# Mutating a minibinder against a glutaredoxin-like protein

The target was a glutaredoxin-like protein from Bilateria.

Target sequence: MLTLLPRLLHQTKNHHFLRRCCSQRPLPVLTLFTKDPCPLCDEAKEVLEPYKHKFVLQEVDISLPENSVWHDRYKYDIPVFHLNGQFLMMHRVNTNILEKGLAKAERQTTQ

Starting binder sequence: SEEEQEEEDYEEAMKLHEEFKKDLKKIGKEKAAEKFLKKLKKLAEEKGSKQLMLYYLSMMYIIKSQ

Backbone model:
Amino acid sequence: MLTLLPRLLHQTKNHHFLRRCCSQRPLPVLTLFTKDPCPLCDEAKEVLEPYKHKFVLQEVDISLPENSVWHDRYKYDIPVFHLNGQFLMMHRVNTNILEKGLAKAERQTTQ
Amino acid sequence: SEEEQEEEDYEEAMKLHEEFKKDLKKIGKEKAAEKFLKKLKKLAEEKGSKQLMLYYLSMMYIIKSQ
């Protein structure tokens, strides 16, 4: 019942009031490869704070046995970030790269 | 522009990082780390880049904690 109302408002271009219809697009997943302790990973998360509403953060602890492939690959590179499963950046948060990646992900989900 | 320069500086730092990973196998962790951190610090200072300096300090910590 409520889902039909958002659709009708969208067709009339007066749909600001129906957030479920306007925001049914999934947020991209930002994957942080990290471990404990990793103060640099903590600092990176602080830089991410202004952007946290634009993605879902998934943390992957590379020290866990099930993540040994990621440990072998990234142990000297953490923090490492993937966006929707694709490598984005490593060593630090680069806000230019992050913003471009988030914008690209938004275009791909709005087609 | 500053954004393009930052990307170029980061790419140069990543080349140093790739060299470090190769050196790990050739001359061992201690010597590879010393060589890499020296070059990275010099790069950060020459570029006057706070981002590269943070990266340098970050790598010092990561290497020490391994």
């Amino acid at each position: 019942m409520l889902t039909l109302l958002p659709r009708l408002l969208h067709q009339t271009k007066n749909h600001h009031f129906l957030r479920r219809c306007c925001s049914q697009r999934p947020l991209p997943v930002l994957t942080l490869f990290t471990k404990d302790p990793c103060p640099l990973c903590d600092e990176a998360k602080e830089v991410l704070e202004p952007y946290k509403h634009k993605f879902v953060l998934q943390e992957v602890d590379i020290s866990l046995p099930e993540n040994s492939v990621w440990h072998d690959r990234y142990k000297y590179d953490i923090p490492v970030f993937h966006l929707n499963g694709q490598f984005l950046m490593m060593h630090r948060v680069n806000t230019n790269i992050l913003e471009k990646g988030l914008a690209k992900a938004e275009r791909q989900t709005t087609q | 522009s500053e954004e393009e320069q930052e990307e170029e500086d980061y790419e140069e730092a990543m080349k140093l990082h790739e060299e470090f990973k190769k050196d790990l196998k050739k001359i061992g962790k201690e010597k590879a780390a010393e060589k890499f951190l020296k070059k990275l610090k010099k790069l950060a200072e020459e570029k006057g880049s706070k981002q590269l300096m943070l990266y340098y300090l970050s790598m010092m910590y990561i290497i020490k904690s391994q």

None of these binders was made or assayed, and every structure and effect on binding is a prediction.

## E to A at position 3, A to Y at position 13, Q to D at position 66

In the starting binder, E3 grazed target N96 and A13 had no steady contact. The terminal Q66 hydrogen-bonded to the backbone of target K75 and rested against target Y76.

By the model, the triple mutant was far more likely to bind, and it became the template. Binder A3 and Y13 held no steady contacts, while D66 formed a salt bridge with target K75 and a hydrogen bond with target Y76. Pairing a carboxylate with lysine plausibly helped, although that mutation was not tested alone.

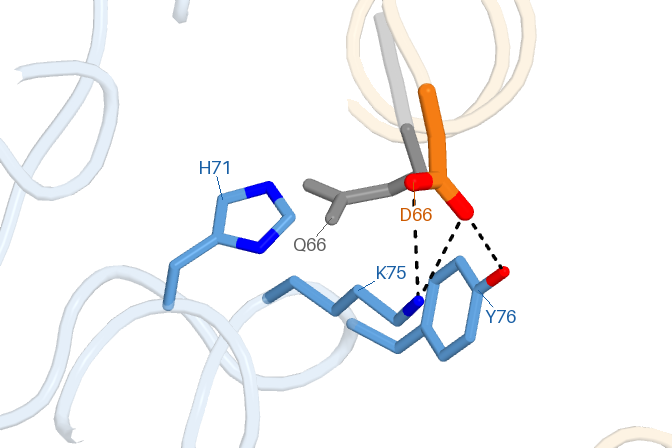
Q to D at position 66 near target H71, K75 and Y76, with the old binder overlaid on the new pose (old side chain gray, new orange, target residues blue). The close-ups each come from a single predicted structure, whose polar contacts are dashed; the discussion ignores those that don't recur across predictions.

## H to Y at position 17, Y to F at position 55, S to E at position 58

Binder H17 touched target H91 and hydrogen-bonded to the backbone of target Y76. Binder Y55 and S58 lay against target L40, with the serine also bonding to its backbone.

The model judged this mutant less likely to bind, and the template stood. Binder F55 and E58 kept their contacts with target L40, but Y17 traded its backbone bond for one to target D77, which lost its salt bridge with binder K21. That exchange may have been unfavorable.

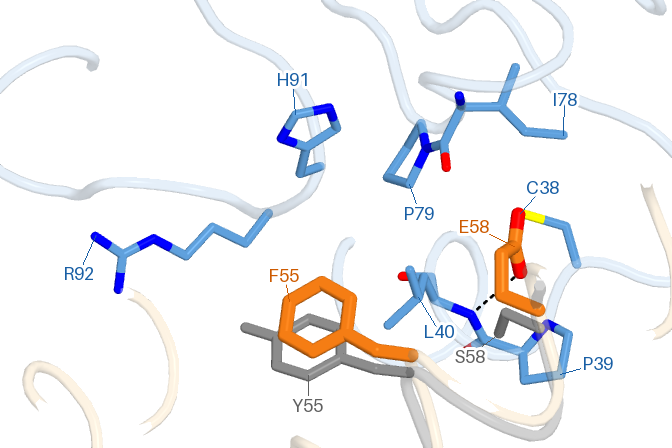
S to E at position 58 and Y to F at position 55, with target residues including C38, L40 and H91.

## F to R at position 20

F20, on the binder's first helix, packed against target Y76. With arginine there, binding was far less likely by the model, and the mutation was dropped. No reliable pose emerged, perhaps because a charged group suited this aromatic contact poorly.

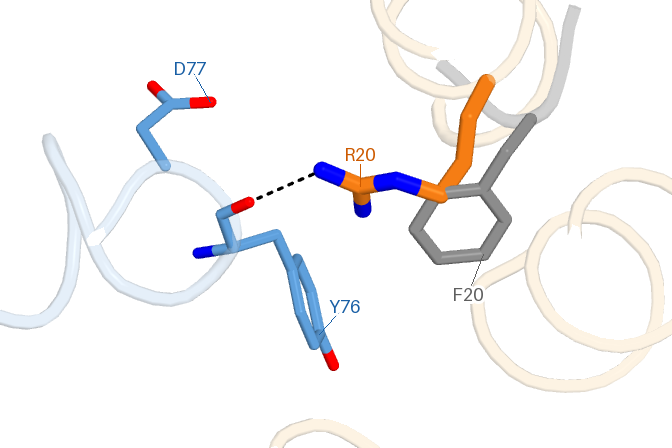
F to R at position 20, with target Y76 and D77.

## H to L at position 17, Y to D at position 55, I to T at position 62

Binder H17 engaged target Y76 and H91, binder Y55 met target L40, and binder I62 covered target Y76 and I78.

This combination was predicted to be much less likely to bind and was set aside. Binder L17 only brushed the target, and T62 no longer reached target I78. Binder D55 paired with target R92, which lost its bridge to binder E7. The new ion pair probably could not repay the lost packing and hydrogen bonds.

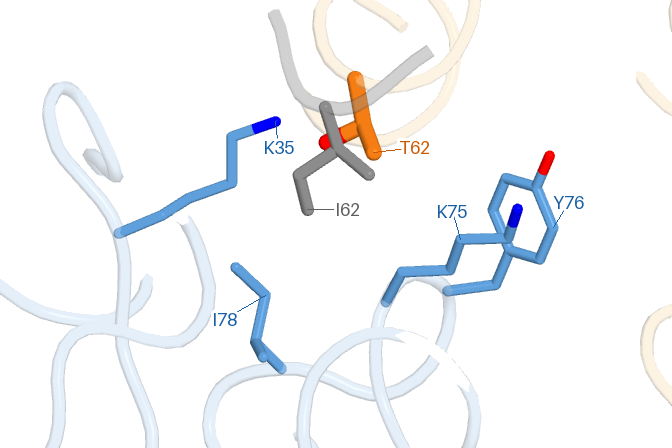
I to T at position 62, with target K35, K75, Y76 and I78.

## A to E at position 3

Binder A3 had no lasting target contact, and this mutation restored the original glutamate. The mutant was about as likely to bind, by the model, so the template kept A3. E3 found no steady partner either, suggesting that the earlier gain came from position 13, position 66 or both.

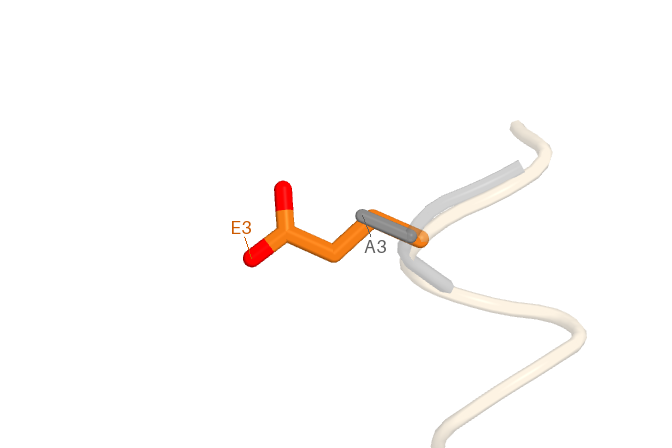
A to E at position 3, with no target residue close enough to draw.

## M to F at position 14, F to M at position 20, I to Y at position 63

Binder M14 leaned on target H91, while binder F20 and I63 touched target Y76. The model made this mutant far less likely to bind, and it was discarded. It had no dependable pose. Crowding by the new rings or loss of the ring at position 20 could have been responsible.

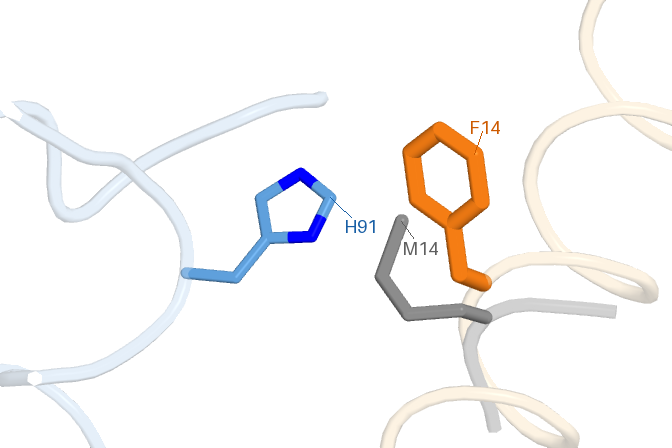
M to F at position 14, with target H91.

## H to Y at position 17, E to K at position 34, D to Q at position 66

Binder H17 bonded to the backbone of target Y76, and binder D66 paired with target K75. E34, on the binder's second helix, had no steady target contact.

Binding became much less likely in the prediction, leaving the template unchanged. Binder Y17 again bonded to target D77, and binder K34 stayed unengaged. Binder Q66 hydrogen-bonded to target H71 but could not form a salt bridge. The result fitted a role for the charge at position 66 without isolating it.

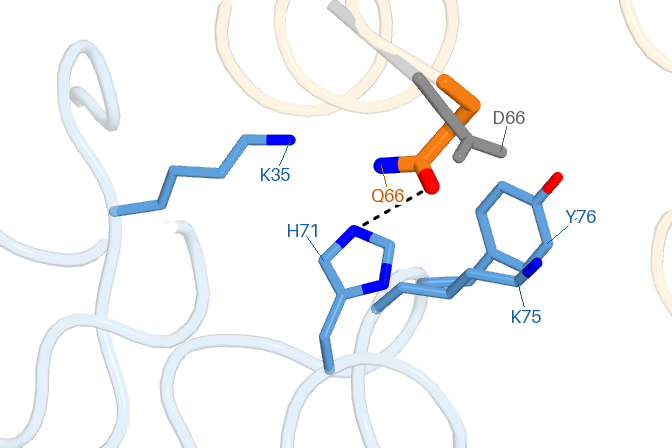
D to Q at position 66, with target K35, H71, K75 and Y76.

## M to W at position 59

M59, on the binder's third helix, touched target Y76. The tryptophan mutant was far less likely to bind, by the model, and was not kept. The indole reached target L40, Y76 and D77, but binder I62 and I63 both lost contact with target Y76. Its bulk apparently disrupted the neighboring packing.

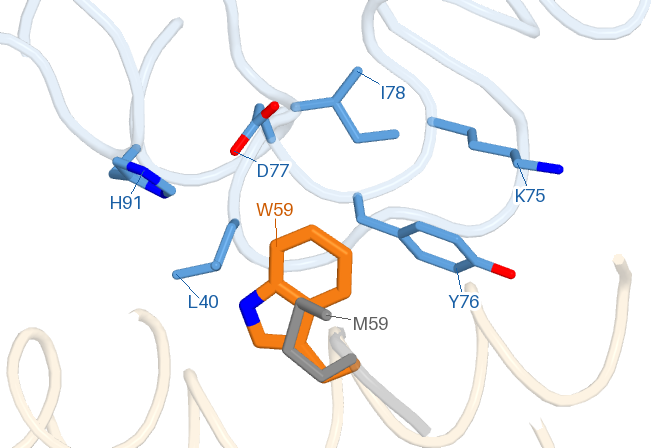
M to W at position 59, with target residues including L40, Y76 and D77.

## E to V at position 7

Binder E7 formed a salt bridge with target R92. Valine left the design much less likely to bind in the model, so glutamate stayed. Short and uncharged, V7 made no steady contact, which pointed to the lost ion pair as the cause.

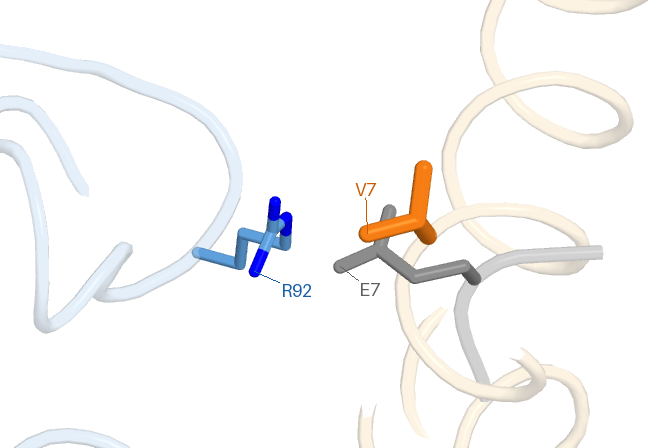
E to V at position 7, with target R92.

## E to Q at position 7, F to I at position 20, Y to F at position 55

Binder E7, F20 and Y55 met target R92, Y76 and L40, respectively. Changing all three made predicted binding far less likely, and the template was retained.

Binder Q7 held target R92 by a hydrogen bond only, binder I20 lost target Y76, and binder F55 touched target L40 and H91. Several new contacts elsewhere seemingly failed to offset the missing charge and ring.

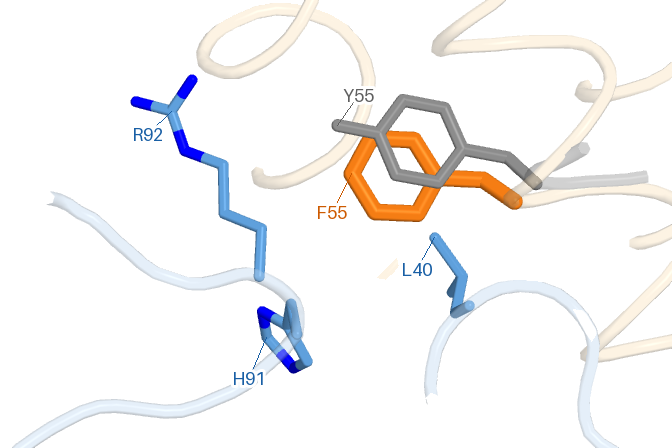
Y to F at position 55, with target L40, H91 and R92.

## Y to N at position 10

Binder Y10 lay against target R92. According to the model, the asparagine mutant was less likely to bind, and it went no further. N10 still touched the arginine, but its small amide presumably offered less surface than the ring had.

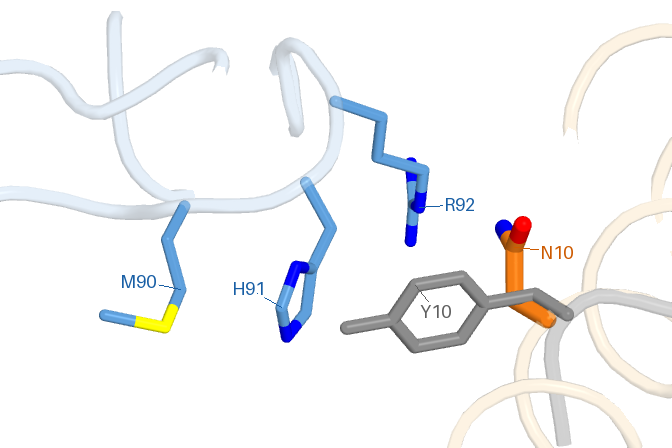
Y to N at position 10, with target M90, H91 and R92.

## M to K at position 53

M53, on the binder's third helix, made no persistent target contact. With lysine there, the design was more likely to bind, by the model, and became the new template. K53 had no steady partner either, although binder S58 gained contact with target P39. The contacts did not clearly explain the gain.

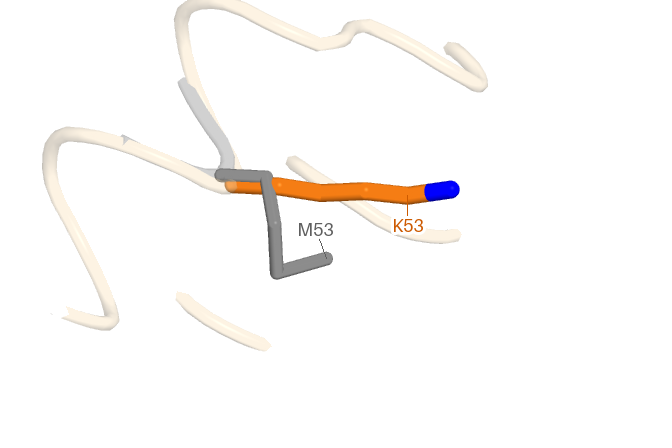
M to K at position 53, with no target residue near enough to show.

## M to Y at position 14, H to Y at position 17, K to R at position 21

Binder M14 and H17 touched target H91, with H17 also bonding to the backbone of target Y76. Binder K21 paired with target D77.

The model found this mutant far less likely to bind, and it was rejected. It could not be placed with confidence. Three larger side chains on one helix face may have crowded the interface.

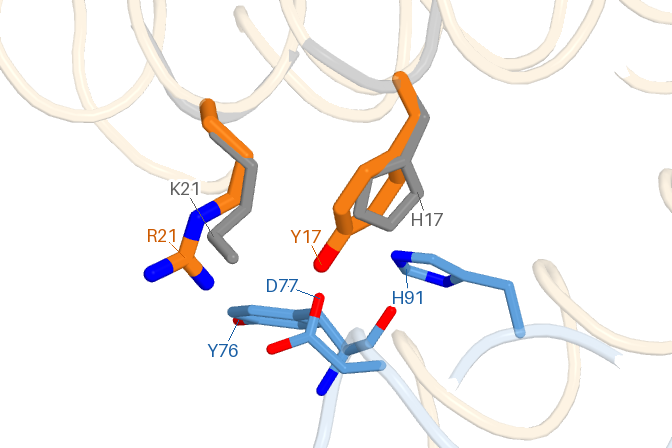
H to Y at position 17 and K to R at position 21, overlaid on the template's pose, with target Y76, D77 and H91.

## L to V at position 24, L to R at position 54, L to A at position 57

Binder L24 touched target Y76, binder L54 spanned target P39, L40 and E43, and binder L57 met target P39.

Predicted binding was much less likely, so all three leucines stayed. Binder V24 and A57 lost their contacts, while R54 formed a salt bridge with target E43 but left target P39 and L40. The lost nonpolar packing probably outweighed the added charge pair.

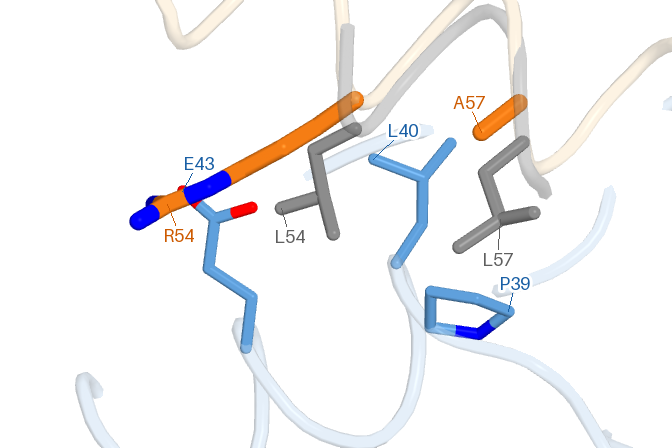
L to R at position 54 and L to A at position 57, with target P39, L40 and E43.

## Y to L at position 55

Binder Y55 rested on target L40. Leucine made the design far less likely to bind, by the model, and was not adopted. No trustworthy pose remained, suggesting that a nonpolar side chain was not enough and that tyrosine's size or shape mattered.

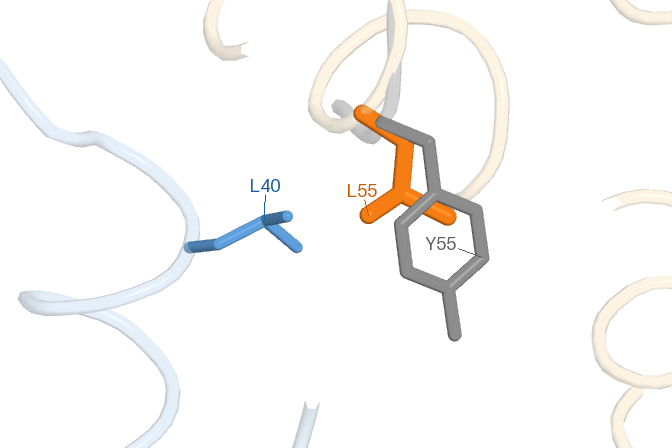
Y to L at position 55, overlaid on the template's pose, with target L40.

## K to N at position 21

Binder K21 formed a salt bridge with target D77. The model rated the asparagine mutant less likely to bind, and lysine was retained. N21 made no steady contact, and binder S58 lost target P39. A new hydrogen bond from binder H17 to target D77 apparently did not replace the ion pair.

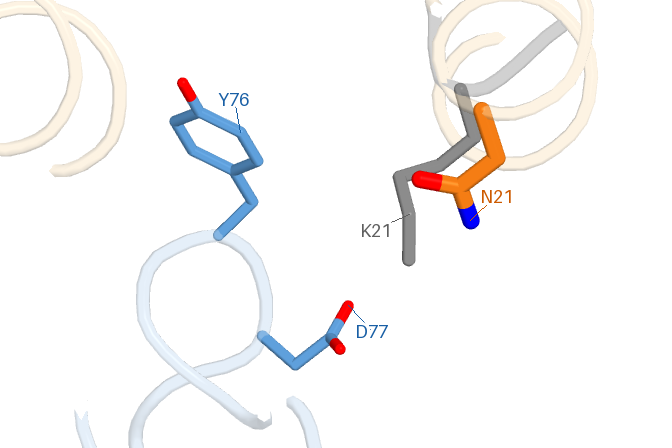
K to N at position 21, with target Y76 and D77.

## The final design and the target's preferences

The best design carried E to A at position 3, A to Y at position 13, M to K at position 53 and Q to D at position 66. By the model, it was far more likely to bind than the starting binder.

Final binder sequence: SEAEQEEEDYEEYMKLHEEFKKDLKKIGKEKAAEKFLKKLKKLAEEKGSKQLKLYYLSMMYIIKSD

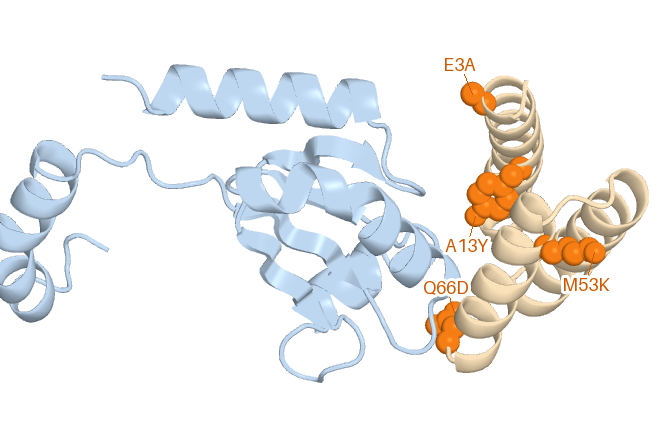
The final complex, with the target pale blue, the binder pale orange and the side chains that differ from the start as orange spheres.

The predictions favored nonpolar packing at two sites. Binder F20, L24, I62 and I63 gathered around target Y76, whose backbone hydrogen-bonded to binder H17. Binder L54, Y55, L57 and Y61 covered the patch formed by target P37, P39 and L40, where the small binder S58 added a backbone hydrogen bond. Binder M14 and H17 also packed against target H91.

They favored complementary charges as well: an acid at binder position 7 for target R92, supported by the ring of binder Y10, and a lysine at position 21 for target D77. An acid at position 66 probably suited target K75, and lysine at position 53 helped without a steady contact.

The changes to avoid, by the model, were removing those charges, giving up the rings at binder positions 10, 20 or 55, and placing a bulky tryptophan at position 59. Replacing H17 or trimming the aliphatic contacts also fared poorly, though such mutations were only tried alongside others.